Changing an antibody Fv at its interface with an archaeal glutaredoxin

The target was a glutaredoxin from a Thermoprotei archaeon. Its site was mostly helical, with adjoining loops, and mixed aromatic side chains with acidic ones. All structures and binding changes here were computed, and none was measured.

Target sequence: MPSVSRIYIKIKGDGGYWYQTVRDWILYIKDLLEEEYSIEVSLIEDKSRDDMPEVYINDKFVFKGVPGEEGYLIELLKKELDNMFSRGVRKDQLGHQ

Starting Fv: VH: QVQLVQSGAEVKKPGSSVKVSCKASGGNFRTSTISWVRQAPGQGLEWMGWIIPSYGLTNYAQKFQGRVIITADESSNTAYMELNSLKSEDTAVYYCAKPGSSDYDGPEFGPGGYLLIWGQGTMVTVSS VL: DIVLTQTPLSLPVSLGDQASISCRSSQSLSGSDASGLLHWYLQKPGQSPKLLIYKASNRASGVPDRFSGSGSGTDFTLKISRVEAEDLGVYFCSQELRIRSYTFGAGTKLELK

The predicted pose of the binder on its target:
């Protein structure tokens, strides 16, 4: 059986309302991301910061704050995943070359 | 300015289906959460579900699970709500609605959650 | 599931009266910033609902300062200091749950005596 790449999504923050909002959005789309990229996603929670939530994929910073719309959160995560798996050779990414 | 324009009124028989459209102009459609809310005559508002057009990702209220299908077409900036197996109790005005756009990482924002922009409503009458 | 209970369901007034509408949630609306989840809408006859107050106390653009909202936890209030004819209609409180699902109160009809 081919191995499945494991991806760690880390959320850092204070564990408060906005932290929980971003966490819940990520968990809601977790299966969608796993299916699309053929990956396993593990969520790492770090409640040691007294600040707005920050999100990392494999320790690389992706965004801070709370996206104004859930679809934008999805776009931010997928942009980074596309880069990691070289799936970003789409028409829009080719236009950046 | 952002506007949501819905399809016209419909009269349906019990057991049939209805599909209402909601065309957005202005603003960000593809990443926005487009909700559907209905209102029976003389009654309150009832949230039915939403869609995020860019992924076709949906969330339905439990009451409508299995009967409602919400879809979107990014090329026409149009969302659709289809309600199947219609009953007389489904007679209502159906609204689409969305939040206002904001930057991620905005200073005092949050997702808000409030429905800022509403379509004009589509009356669906179910009678024999 | 969360239920929003509005009182009164009908509020007869004379123009110039002060009006007060209550919205009570069956559960506390999240953590230390529960006010961020509760919103008020006004629906005038024959019209779509329009946002009136967001996050418990913030007036939407174009809303006169005679409207004010307050409250936290489970108890929220909308006040109109001096009712005008254009204020007549049905007022709904609304609450967002995470993943942007919504619940509405049954509405309060503000009407002339």
């Amino acid at each position: 059986m081919p191995s499945v790449s494991r991806i760690y999504i880390k959320i850092k923050g204070d564990g408060g309302y906005w932290y929980q909002t971003v966490r819940d959005w990520i968990l809601y789309i977790k299966d969608l991301l796993e299916e699309e990229y053929s990956i396993e996603v593990s969520l790492i929670e770090d409640k040691s910061r007294d600040d707005m939530p920050e999100v990392y994929i494999n320790d690389k910073f992706v965004f801070k704050g709370v996206p104004g719309e859930e679809g934008y959160l999805i776009e931010l995560l997928k942009k980074e995943l596309d880069n990691m798996f070289s799936r970003g050779v789409r028409k829009d990414q080719l236009g950046h070359q | 300015q952002v506007q949501l324009v819905q399809s016209g009124a419909e009269v349906k028989k019990p057991g049939s289906s209805v599909k209402v459209s909601c065309k957005a102009s202005g603003g960000n459609f593809r990443t926005s959460t487009i909700s559907w809310v209905r209102q029976a005559p003389g009654q309150g508002l009832e949230w039915m579900g939403w869609i995020i057009p860019s992924y076709g990702l949906t969330n339905y209220a439990q009451k409508f699970q299995g009967r409602v299908i919400i879809t979107a077409d990014e090329s026409s900036n149009t969302a659709y709500m289809e309600l199947n197996s219609l009953k007389s109790e489904d007679t209502a005005v159906y609204y689409c609605a969305k939040p206002g756009s904001s930057d991620y990482d905005g200073p005092e924002f949050g997702p808000g959650g409030y429905l800022l922009i509403w379509g004009q409503g589509t009356m669906v009458t179910v009678s024999s | 599931d969360i239920v929003l209970t509005q009182t009164p369901l009908s509020l007869p007034v004379s123009l110039g009266d002060q009006a007060s509408i209550s919205c009570r949630s069956s559960q506390s609306l999240s953590g230390s910033d529960a006010s961020g989840l509760l919103h008020w809408y006004l629906q005038k006859p024959g019209q779509s609902p329009k946002l009136l107050i967001y996050k418990a106390s913030n007036r939407a653009s174009g809303v006169p300062d005679r409207f004010s909202g307050s409250g936290s936890g489970t108890d929220f209030t909308l006040k109109i200091s001096r009712v005008e004819a254009e204020d007549l209609g049905v007022y709904f409180c609304s609450q967002e749950l995470r993943i942007r699902s919504y619940t509405f109160g049954a509405g309060t009809k503000l009407e002339l005596k």

Numbering runs sequentially along each chain, rather than by an antibody scheme. Binder residues carry VH or VL, and unprefixed residues are the target's. Each design was built on the incumbent, the best so far.

The first design combined VH T31G in CDR-H1 with VH F109N in CDR-H3. The threonine lay against G71 and E75, hydrogen bonding backbone to backbone with G71, and the phenylalanine rested on V66. Prediction placed the pair about level with the incumbent, which stayed. Glycine kept the backbone bond, which needs no side chain, while asparagine only grazed V66. New packing on E70 and Y28 may have offset the losses.

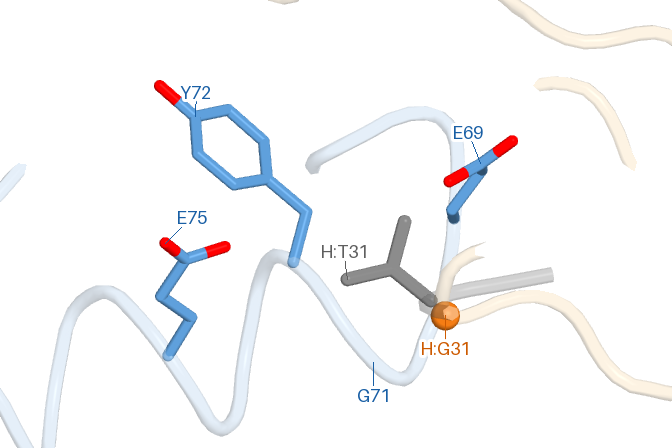
VH T31G near E69, G71, Y72 and E75, with the old side chain gray, the new one orange and target residues blue. Dashes in these pictures mark polar contacts in a single prediction; some don't hold up in repeat predictions, and the text doesn't count them.

Next came VH G106E, at a CDR-H3 position without steady contact, and VL I99L, whose CDR-L3 isoleucine sat against D24, W25 and Y28. Predicted affinity increased, and this became the incumbent. Leucine kept the same neighbors and glutamate found no lasting partner. Leucine may have fitted the aromatic patch better, but the contacts did not explain the gain.

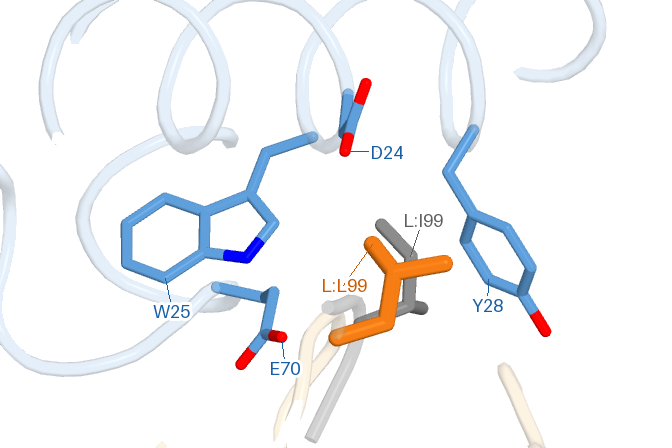
VL I99L with D24, W25, Y28 and E70.

VH S32Q replaced a CDR-H1 serine that brushed E69, and VL R100Y a CDR-L3 arginine that salt-bridged E70 and hydrogen bonded to the G68 backbone. With both made, binding was expected to be poorer, so neither was kept. The model could not place this binder reliably. Losing the charge facing E70 was a plausible but unproven cause.

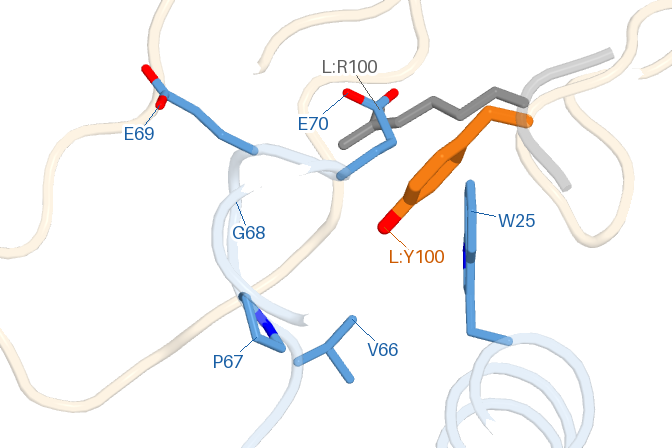
VL R100Y with W25 and the V66 to E70 stretch.

VH L57I in CDR-H2 and VL L37W in CDR-L1 changed leucines touching Y28 and Y17, respectively. The variant was predicted to roughly keep the affinity of the incumbent, which remained. Isoleucine added L32 and tryptophan still met Y17, suggesting some room for other hydrophobic shapes.

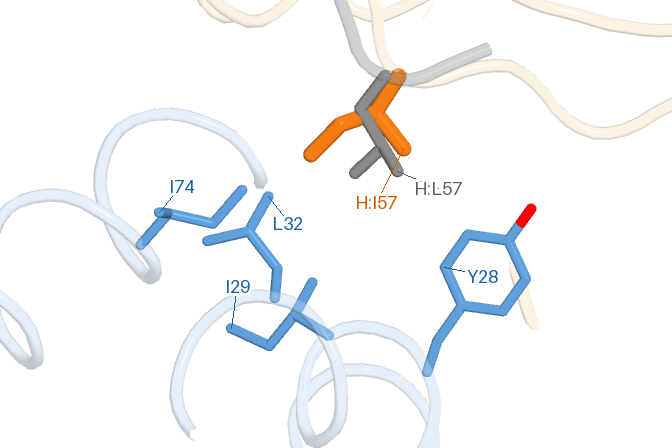
VH L57I with Y28, I29, L32 and I74.

The next design paired VH Y55H, at a CDR-H2 tyrosine covering L32, I74 and K78, with VL L99Y, at the leucine against D24, W25 and Y28. The incumbent was predicted to remain the better binder. Histidine touched I74 and E75, and the new tyrosine only Y28, so reduced packing at either position may have been responsible.

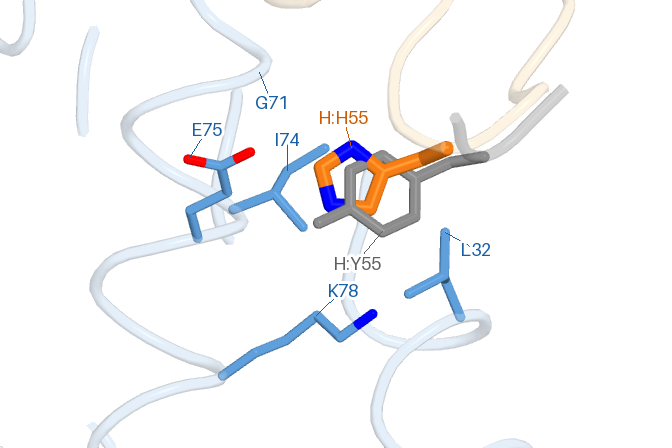
VH Y55H with L32, G71, I74, E75 and K78.

VH P99T and VH P107Q removed CDR-H3 prolines, the former grazing E69 and the latter making a backbone hydrogen bond with G65. Prediction put this design below the incumbent, and it was dropped. The binder shifted, with threonine skimming G68 and E69 and glutamine reaching F61, V62 and K64. Those contacts perhaps could not repay the loss of proline's stiffness.

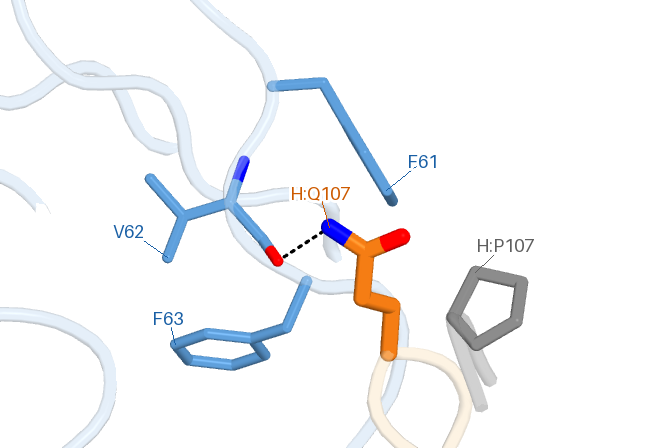
VH P107Q near F61, V62 and F63, with the old binder overlaid on the new pose.

VH D103S in CDR-H3 and VL D33P in CDR-L1 replaced aspartates that had no steady target contact. Computed affinity rose, and both were carried forward. Proline settled against Y17 and serine brushed G68. Proline rings suit aromatic faces, and shedding negative charge near an acidic site may also have helped.

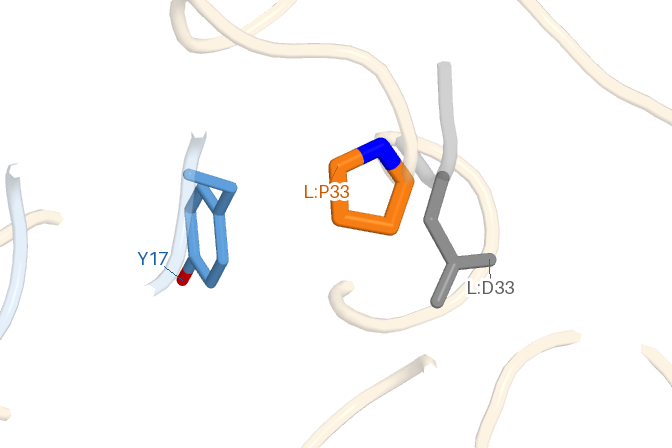
VL D33P beside Y17, with the old binder overlaid on the new pose.

Then came VH G100P and VH G110E in CDR-H3, where the first glycine had no steady partner and the second skimmed W18. Binding was predicted to be better, making this the incumbent. Glutamate lay against W18 and proline grazed E69, while VH S102 gained contact with G68 and the E69 backbone, and VH Y104 with Y72. Replacing flexible glycines may have steadied the loop.

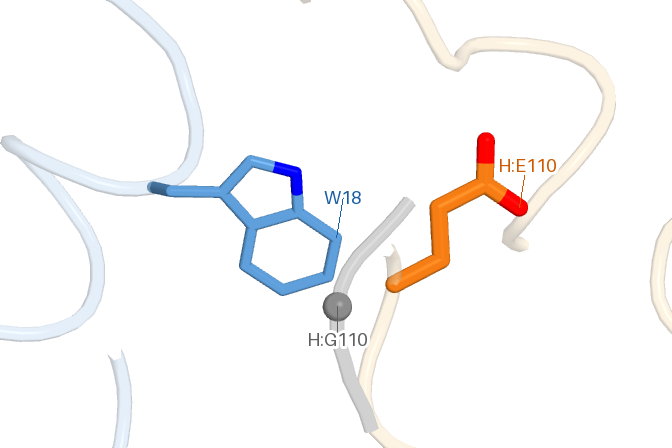
VH G110E beside W18.

VH T33R changed a CDR-H1 threonine lightly touching W25 and E70, and VH S102Y changed the serine against G68 and E69. The variant was predicted to lose a great deal of affinity and was discarded. Arginine salt-bridged E70 and tyrosine still met G68, but backbone hydrogen bonds to G68, E69 and G71 vanished. The added bulk may have disturbed the close fit there.

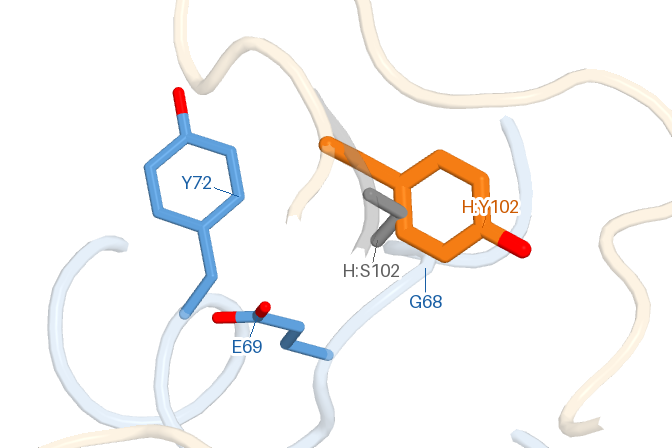
VH S102Y with G68, E69 and Y72.

VH Y55H returned, this time with VH E106F. The tyrosine now covered G71, I74, E75 and K78, while the glutamate lacked a steady partner. The model favored the incumbent as the stronger binder, so it stayed. Histidine touched L32 and hydrogen bonded to E36 and K78, and the phenylalanine backbone bonded to Y72. These bonds possibly mattered less than tyrosine's broad cover of the helix.

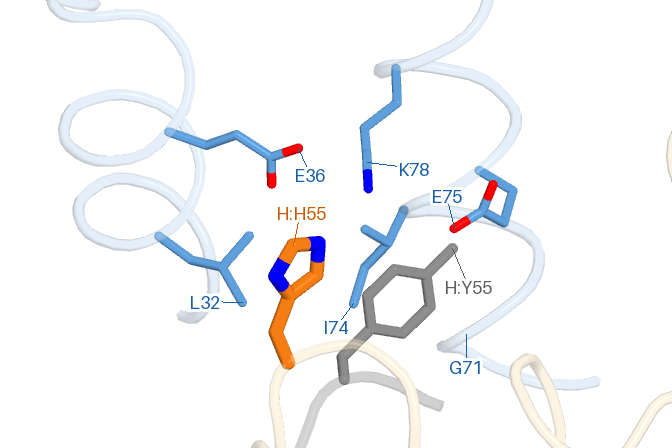
VH Y55H with L32, E36, G71, I74, E75 and K78.

VH T31I was tried with VL L99P. The threonine hydrogen bonded to E69 and the G71 backbone and touched Y72, and the leucine met D24, W25 and Y28. The pair fell below the incumbent in predicted binding and was set aside. Isoleucine packed against G71, Y72 and E75 without either bond, and proline lost steady contact altogether. Either loss could have counted.

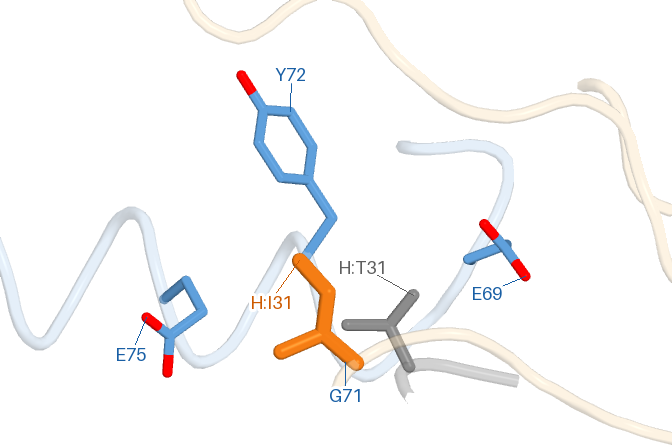
VH T31I with E69, G71, Y72 and E75.

VH W50S replaced a CDR-H2 tryptophan lying against W25 and Y28, and VL P33M the proline now resting on W18. Modelled affinity decreased, leaving the incumbent in place. Serine made no lasting contact and methionine only brushed Y17, so the likely cost was uncovering the target's aromatic rings.

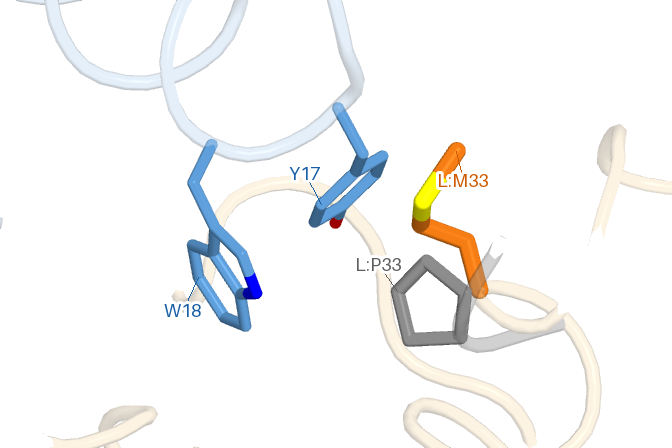
VL P33M with Y17 and W18.

VH S102I and VL L37F enlarged the serine against G68 and E69 and the leucine against Y17. Binding was expected to be poorer with these changes, and they were not kept. Isoleucine added Y72 and phenylalanine added W18, but the VH R30 salt bridge and VH Y55 packing at E75 disappeared. Extra bulk may have traded away more useful contacts.

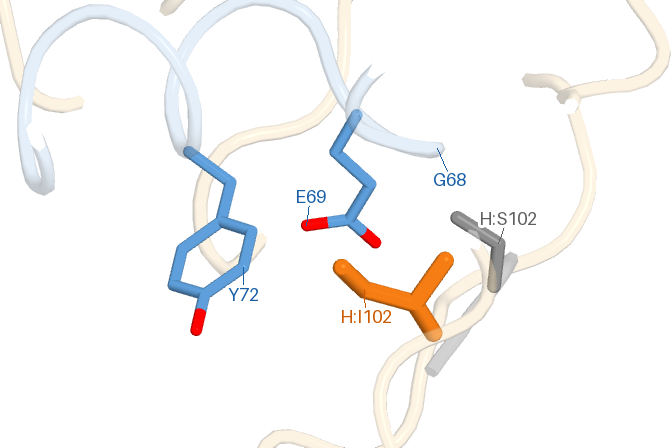
VH S102I with G68, E69 and Y72.

VL R98H and VL L99F changed neighbors in CDR-L3. The arginine salt-bridged D24 and hydrogen bonded to Q20, T21 and the Y17 backbone, while the leucine met D24, W25 and Y28. This variant was predicted to lose affinity, and the incumbent stood. Phenylalanine kept leucine's partners, but histidine merely grazed D24, pointing to the lost arginine network as the likelier cause.

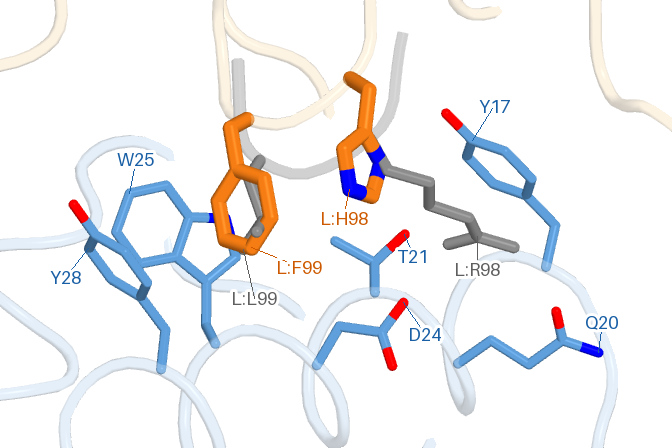
VL R98H and VL L99F with Y17, Q20, T21, D24, W25 and Y28.

VH R30P removed a CDR-H1 arginine salt-bridged to E75, and VL R100K swapped the arginine engaging E70 and G68. The incumbent was predicted to be by far the better binder and was retained. Lysine preserved the arginine's contacts, whereas proline had no steady partner and the pose shifted. That cast suspicion on VH R30P, without isolating it.

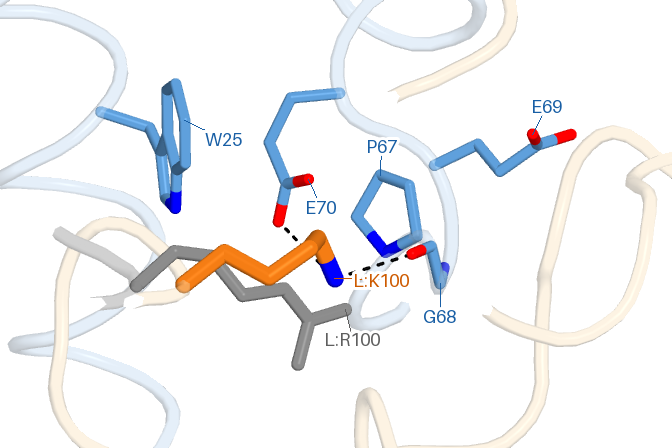
VL R100K with W25, P67, G68, E69 and E70.

VH E106D shortened the glutamate without steady contact, and VL R98N replaced the arginine spanning Y17, Q20, T21 and D24. Prediction placed this far below the incumbent, which stayed. Aspartate also found no partner, asparagine only brushed T21, P67, G68 and E70, and the binder moved. Like histidine, asparagine probably lacked the necessary reach and charge.

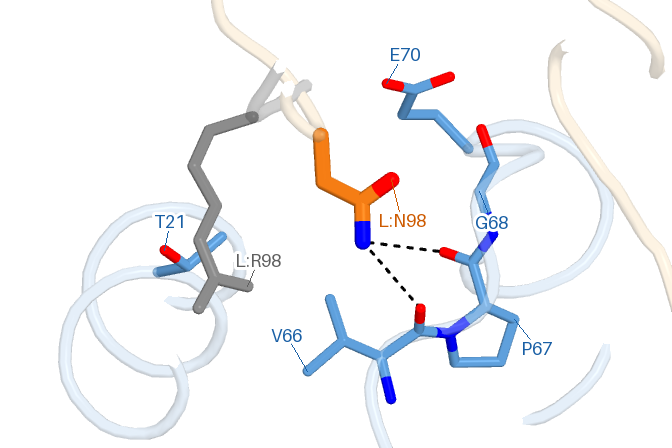
VL R98N near T21, V66, P67, G68 and E70, with the old binder overlaid on the new pose.

VH N28W changed a CDR-H1 asparagine hydrogen bonded to E69 and Y72, and VL R100H the arginine at E70 and G68. Predicted affinity dropped sharply, so both were discarded. Tryptophan made no steady contact, and histidine hydrogen bonded to E70 without the salt bridge or the G68 bond. Weaker polar pairing with these glutamates was a likely reason.

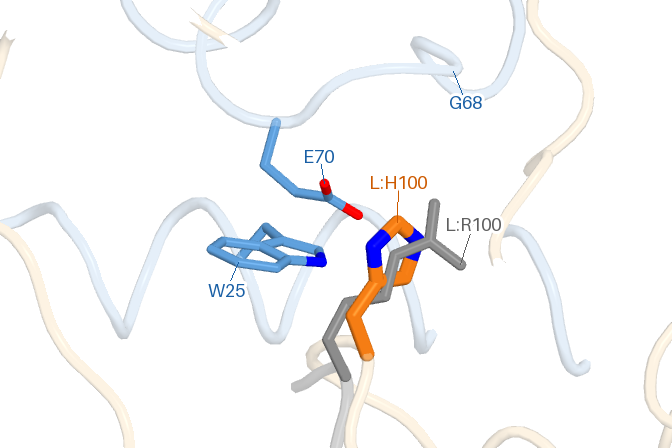
VL R100H with W25, G68 and E70.

VH S103I and VH Y104H changed a CDR-H3 serine grazing Y72 and a tyrosine lying against Y72 and L76. Binding was expected to be much poorer, and the incumbent remained. Isoleucine still only grazed Y72, and histidine exchanged L76 for H96, while VH T31 lost its bonds to E69 and G71. Poorer hydrophobic cover may have contributed.

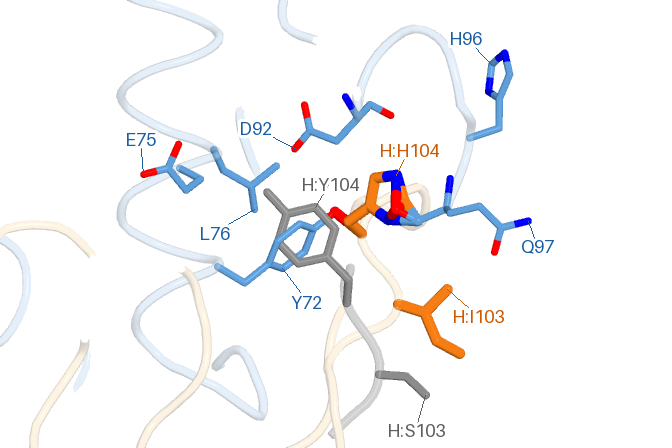
VH Y104H and VH S103I with Y72, E75, L76, D92, H96 and Q97.

The best design overall carried VH G100P, VH D103S, VH G106E, VH G110E, VL D33P and VL I99L. It was predicted to bind far better than the start, with moderate confidence in its interface. Since the changes came in pairs, none earned individual credit.

Final Fv: VH: QVQLVQSGAEVKKPGSSVKVSCKASGGNFRTSTISWVRQAPGQGLEWMGWIIPSYGLTNYAQKFQGRVIITADESSNTAYMELNSLKSEDTAVYYCAKPPSSSYDEPEFEPGGYLLIWGQGTMVTVSS VL: DIVLTQTPLSLPVSLGDQASISCRSSQSLSGSPASGLLHWYLQKPGQSPKLLIYKASNRASGVPDRFSGSGSGTDFTLKISRVEAEDLGVYFCSQELRLRSYTFGAGTKLELK

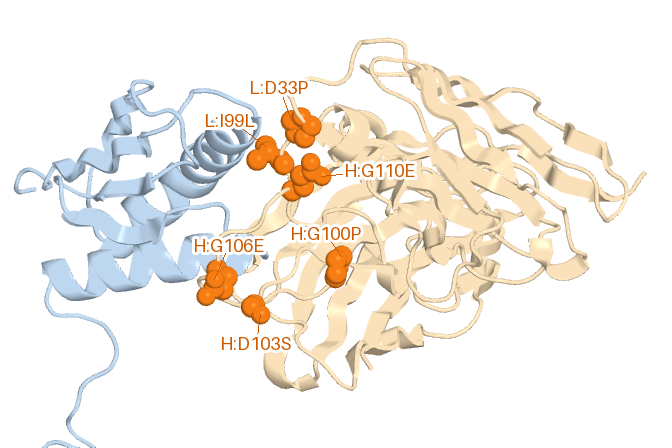
The final complex, with the target pale blue, the binder pale orange and side chains differing from the start as orange spheres.

The predictions favored positive side chains facing the target's acids: VL R98 at D24, VL R100 at E70 and VH R30 at E75. They favored hydrophobic cover from VH W50 and VL L99 over W25 and Y28, VH Y55 over I74, VH Y104 over Y72 and L76, and VL P33 and VL L37 over W18 and Y17. Around G68 to G71, they favored small hydrogen-bonding residues such as VH N28, VH T31 and VH S102, backed by a CDR-H3 with fewer glycines and its prolines intact. They argued against crowding that stretch, shrinking those aromatic side chains or giving up the salt bridges, even when new contacts appeared in return.